A histidine set in a proline-rich loop is the most distinctive residue of the site studied here, on an Lpp-LpqN domain-containing protein. The site also takes in a strand tyrosine, a helical leucine, several threonines and a few charged side chains. A 74-residue helical minibinder was edited against it, and each mutant was compared with the current lead, the best design up to that point. All structures and outcomes came from computational prediction, and none was measured.

Target sequence: MPTEEQLAYDLLRRTDYGRVATSMRALPFLAVARHVVVEGRILLRMHRGFGYHQACVGSVVAYGADNLSTETARDGQWTVQFVGMCETFTPTTRDLELFGPTPHYVDGDLFDPVYLRIDPQLAKVHTLTRAGDGASRALTPVGGPARCYSVSPSPP

Starting design: SSLNSGGFTKKQEERIEYNTAFLHELAQQELEEGKKMSDEEMKNTLEKYGGVRDEKILEEIVRRVKEKLAEAAQ

In the starting model, the binder's first helix ran along the site, with Arg15 at target Asp112, Tyr18 at target Arg48, and Phe22 against target Thr90, Leu96 and Tyr115. Binder Lys48 and Tyr49 in the second helix, and Arg53 in the following loop, met the target loop from Gly100 to His104.

## Tyrosine at position 25

E25Y, in the binder's first helix, was predicted to be strongly deleterious. Glu25 had rested against target Thr90, whereas the mutant could not be placed on the target with confidence. A bulky ring may suit that small polar neighbor less well than a flexible acid, but no reliable contacts were available to test the idea. The starting design remained the current lead.

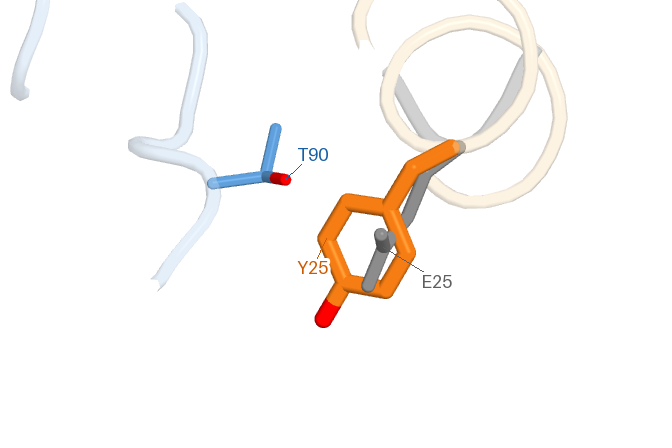
The E25Y edit beside target Thr90, with the old side chain in gray, the new one in orange and target residues in blue. Each close-up shows one of several predicted models, with close polar atoms joined by dashes; the text follows the consensus of the predictions, so the two can differ.

## Asparagine at position 51

The modelled interface improved with G51N, in the loop after the binder's second helix. Gly51 had only grazed target Thr102, Phe111 and Pro113. Asn51 hydrogen-bonded to the backbone of target His104 and Phe111 and lay against His104. Its short amide can both donate and accept hydrogen bonds, and probably supplied partners that the target's main chain had lacked. Elsewhere, binder Arg15 gained contact with target Leu110, and binder Leu26 lost contact with target Leu96. The edit was carried forward.

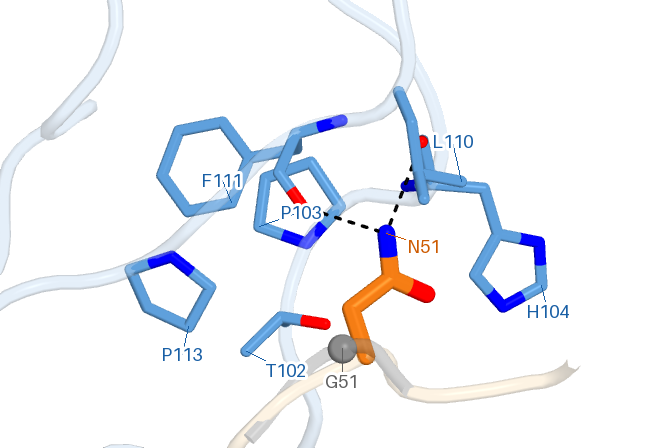
The G51N edit among target Thr102, His104, Phe111 and Pro113.

## Arginine at position 18

Y18R, in the first helix, was predicted to be beneficial. Tyr18 had leaned on target Arg48 and Val114. Arg18 stayed against Arg48 and formed a salt bridge with target Asp112, which presumably outweighed the cost of bringing like charges together. Farther along the helix, binder Leu26 regained target Leu96, and binder Glu33 formed a salt bridge with target Arg94. The current lead now carried G51N and Y18R.

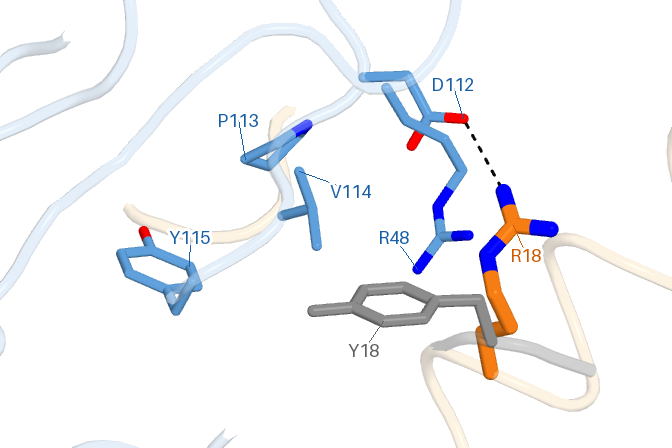
The Y18R edit near target Arg48, Asp112 and Val114.

## Methionine at position 49

With Y49M, in the second helix, the modelled interface deteriorated sharply. Tyr49 had covered target Leu96 and Gly100 and made a backbone hydrogen bond to target Tyr115. Met49 kept that bond and touched Leu96 and Tyr115, but no longer reached Gly100.

Binder Lys48 and Asn51 gained hydrogen bonds, yet the first helix suffered: Phe22 and Leu26 both came away from target Leu96, and Glu30 lost its hydrogen bond to target Thr93. This suggested that the broad, rigid ring helped seat both helices in a way that a flexible chain could not. Tyr49 was retained.

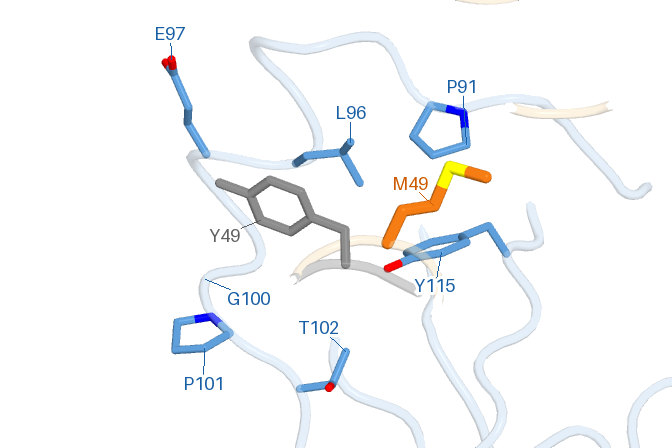
The Y49M edit with target Leu96, Gly100, Pro101 and Tyr115.

## Aspartate at position 47

E47D was predicted to be neutral. In the binder's second helix, glutamate and aspartate alike made only glancing contact with target Thr102. Shortening the side chain while keeping its charge apparently mattered little at so peripheral a position, and the current lead was unchanged.

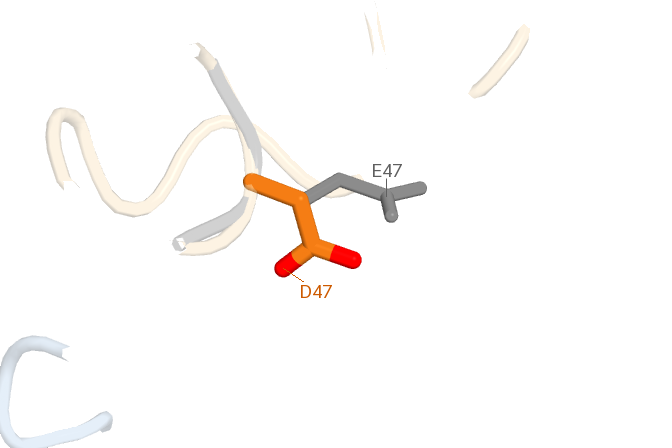
The E47D edit, with no target residue near enough to be drawn.

## Glutamine at position 51

N51Q, in the binder's loop, caused a large deterioration of the modelled interface. The backbone hydrogen bonds that Asn51 made to target His104 and Phe111 gave way to a model with no dependable binding arrangement. Glutamine offers the same amide on a chain one methylene longer, so the likely problem was reach, with too little room to position the group. Asn51 stayed.

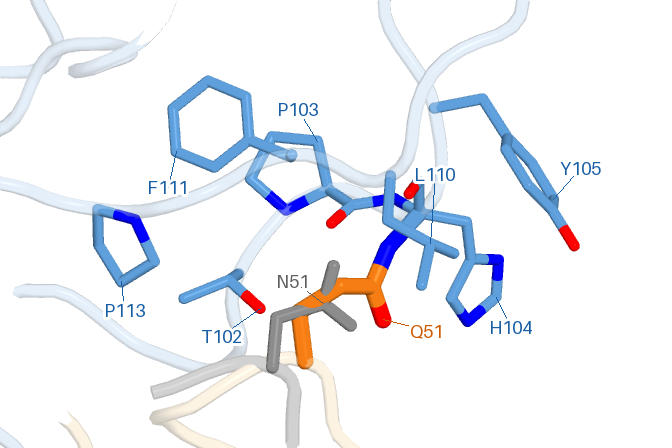
The N51Q edit near target Pro103, His104, Tyr105 and Phe111.

## Leucine at position 51

The prediction for N51L was strongly deleterious, and the binder's placement again became uncertain. Leucine is close to asparagine in shape, but its side chain cannot hydrogen-bond to the backbone of target His104 or Phe111. Taken with the glycine and glutamine results, this implied a confined polar space that tolerated being left empty and favored a short amide. The edit was discarded.

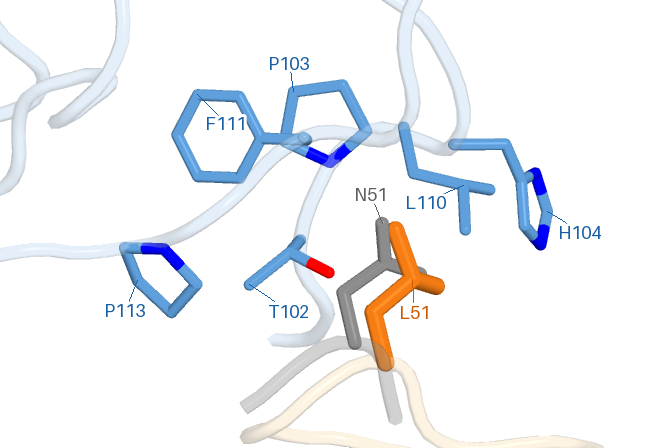
The N51L edit near target Thr102, His104 and Phe111.

## Tyrosine at position 26

The modelled interface deteriorated markedly with L26Y, in the first helix. Leu26 had sat against target Thr92 and Leu96, whereas Tyr26 met Thr93 and Leu96. Binder Glu30, one turn along, lost its hydrogen bond to Thr93, and a new bond from binder Asn51 to the backbone of target Pro103 did not compensate. The larger ring may have crowded this end of the helix. Leu26 was kept.

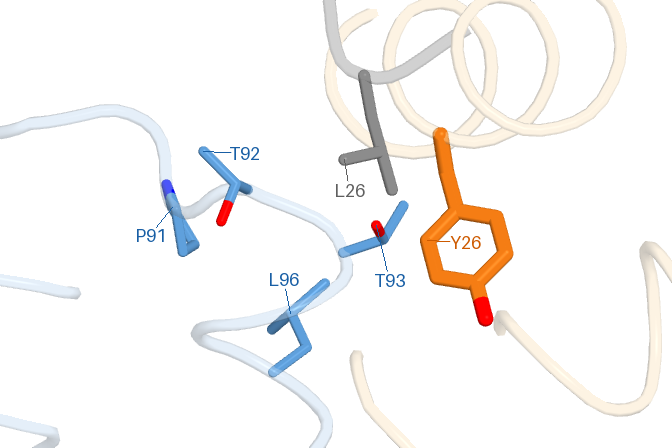
The L26Y edit against target Thr92, Thr93 and Leu96.

## Lysine at position 33

E33K, a charge reversal in the first helix, was predicted to be neutral. The salt bridge from Glu33 to target Arg94 disappeared, and Lys33 found no lasting partner. Binder Arg15 also lost its close packing with target Asp112. The Arg94 pairing therefore seemed to contribute little, as is common for ion pairs at the edge of an interface, where water competes for both charges. The edit was not adopted.

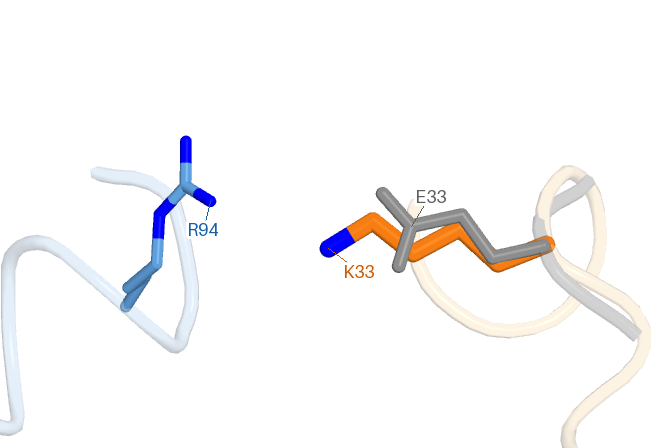
The E33K edit beside target Arg94.

## Asparagine at position 15

The modelled interface was essentially unchanged by R15N, in the first helix. Arg15 had lain against target Asp112 and formed a salt bridge with it, while the shorter, uncharged Asn15 scarcely reached it. Binder Asn51 also ceased to rest against target His104. Binder Arg18 offered Asp112 another positive partner, which may explain why the loss was tolerated. The current lead kept Arg15.

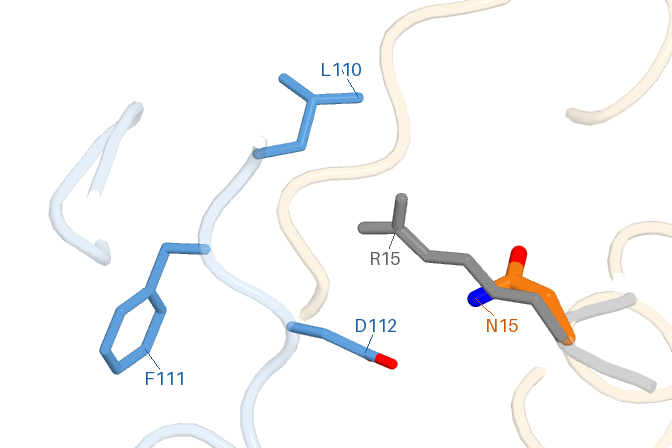
The R15N edit near target Leu110, Phe111 and Asp112.

## Asparagine at position 26

L26N was predicted to be highly deleterious. In place of the first-helix contact between Leu26 and target Thr92 and Leu96, no trustworthy complex emerged. Asparagine is polar and a poor helix former, and either property could have contributed. Since tyrosine had also fared badly, the position appeared to favor a nonpolar side chain of moderate size, and leucine remained.

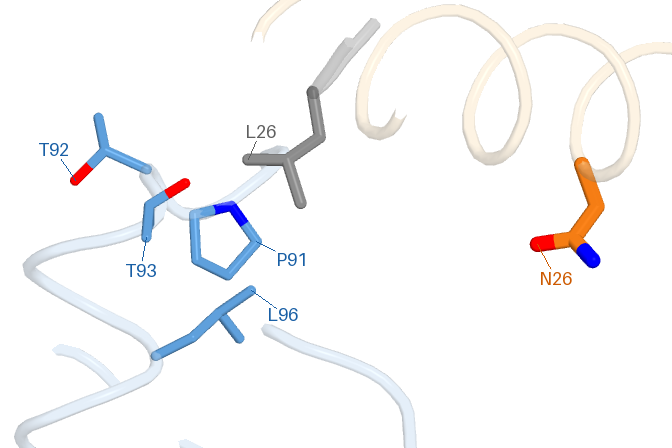
The L26N mutant laid onto the earlier design's pose, with target Thr92, Thr93 and Leu96.

## Tyrosine at position 25, with Arg18 and Asn51

E25Y, now made on the current lead, was predicted to be deleterious, though less severely than in the starting design. This time Tyr25 rested against target Thr90 as Glu25 had, and binder Glu33 lost its salt bridge to target Arg94. That bridge had seemed dispensable in E33K, so the contacts did not readily explain the decline. The ring gained no new partner, and Glu25 was retained.

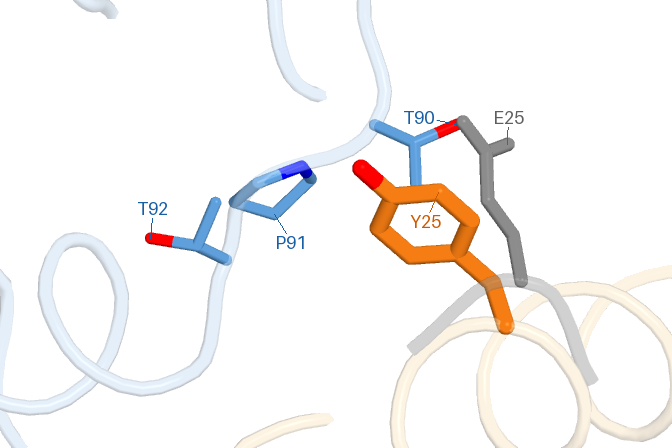
The E25Y edit near target Thr90, Pro91 and Thr92.

## Proline at position 49

Y49P brought a severe deterioration of the modelled interface. Tyr49's contacts with target Leu96, Gly100 and Tyr115 were replaced by no credible docking at all. Proline removes the aromatic surface and, lacking a backbone NH, may also have distorted the second helix. Methionine is well suited to helices and had also been strongly unfavorable, so loss of the ring was the likely common factor. The current lead stood.

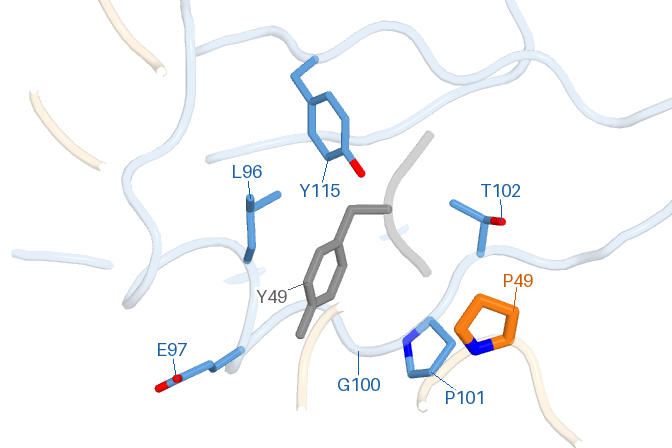
The Y49P mutant laid onto the earlier design's pose, with target Leu96, Gly100 and Tyr115.

## Leucine at position 50

G50L, at the end of the second helix, was predicted to be beneficial. Gly50 had brushed target Thr102 and Pro113, and Leu50 added only an equally light touch on target Tyr115. Meanwhile, binder Leu26 lost target Leu96 and binder Glu33 lost target Arg94. These contacts did not account for the gain. Leucine favors a helix more than glycine does, and may have steadied the backbone between Tyr49 and Asn51. The edit joined G51N and Y18R in the current lead.

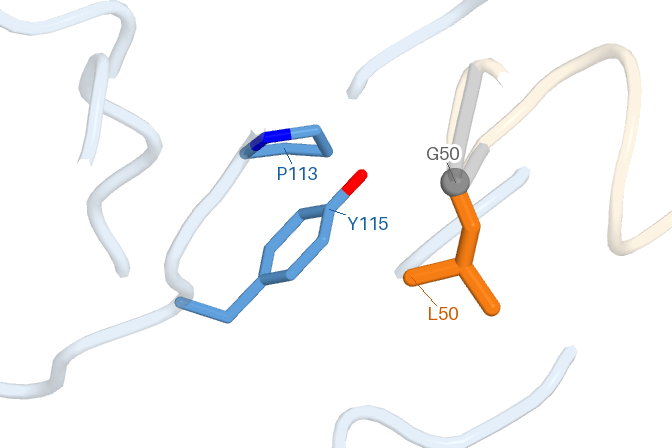
The G50L edit near target Pro113 and Tyr115.

## Lysine at position 15

R15K left the modelled interface much as it was. Although lysine preserved the positive charge in the first helix, it made only marginal contact with target Asp112, and the salt bridge was lost. As with asparagine, the result suggested that this bridge was expendable in a binder carrying Arg18. The edit was not taken up.

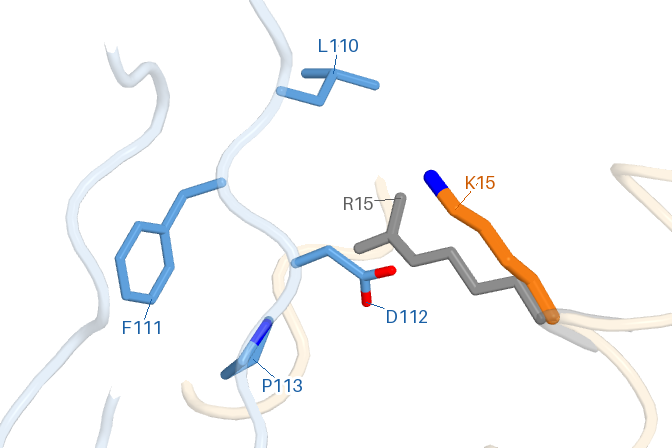
The R15K edit near target Leu110, Asp112 and Pro113.

## Valine at position 61

I61V, in the binder's third helix, was predicted to be neutral. Neither isoleucine nor valine made sustained contact with the target, and removing a methyl group apparently did little to the fold supporting the interface. The current lead was unchanged.

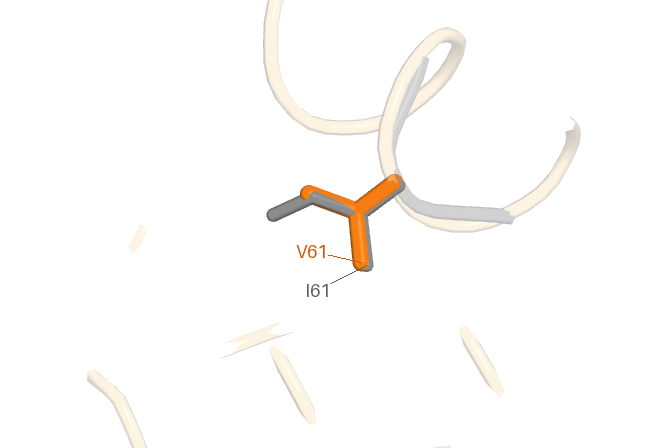
The I61V edit, with no target residue within drawing range.

## The final design and the target's preferences

The best design carried Y18R, G50L and G51N. Its interface was predicted with confidence and was a large improvement on the starting model.

Final design: SSLNSGGFTKKQEERIERNTAFLHELAQQELEEGKKMSDEEMKNTLEKYLNVRDEKILEEIVRRVKEKLAEAAQ

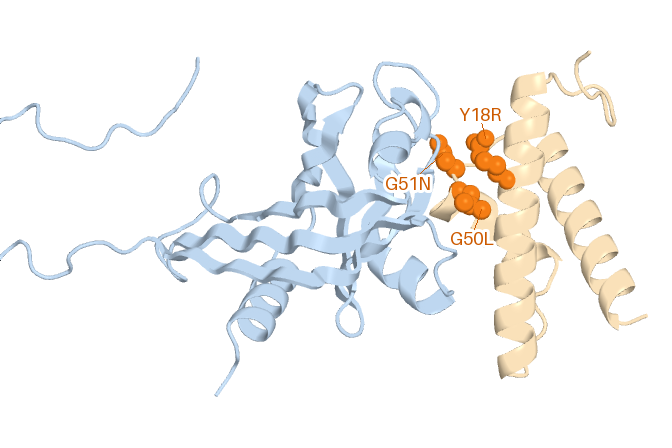
The whole final complex, with the target in pale blue, the binder in pale orange and the side chains that differ from the start as orange spheres.

The predictions favored a binder that combined a nonpolar center with precisely placed polar groups. At the center, binder Tyr49 covered target Leu96, Gly100 and Pro101, and Leu26 lay against target Thr92 and Thr93. These positions appeared to need a broad ring and a medium-sized aliphatic side chain, respectively. Binder Phe22 met target Thr90, Pro91, Leu96 and Tyr115, but was never varied.

Around that center, the models favored asparagine at binder position 51 for the backbone of target His104 and Phe111, and arginine at 18 for target Asp112. Leucine was preferred to glycine at 50, and glutamate to tyrosine at 25, where it hydrogen-bonded to target Thr90. Binder Glu30, Lys48 and Arg53 added untested hydrogen bonds to target Thr93, Thr102 and His104, while positions 15, 33, 47 and 61 tolerated the edits tried. The predictions argued most strongly against a longer or nonpolar replacement for Asn51, removal of the Tyr49 ring, and a bulky or polar replacement for Leu26.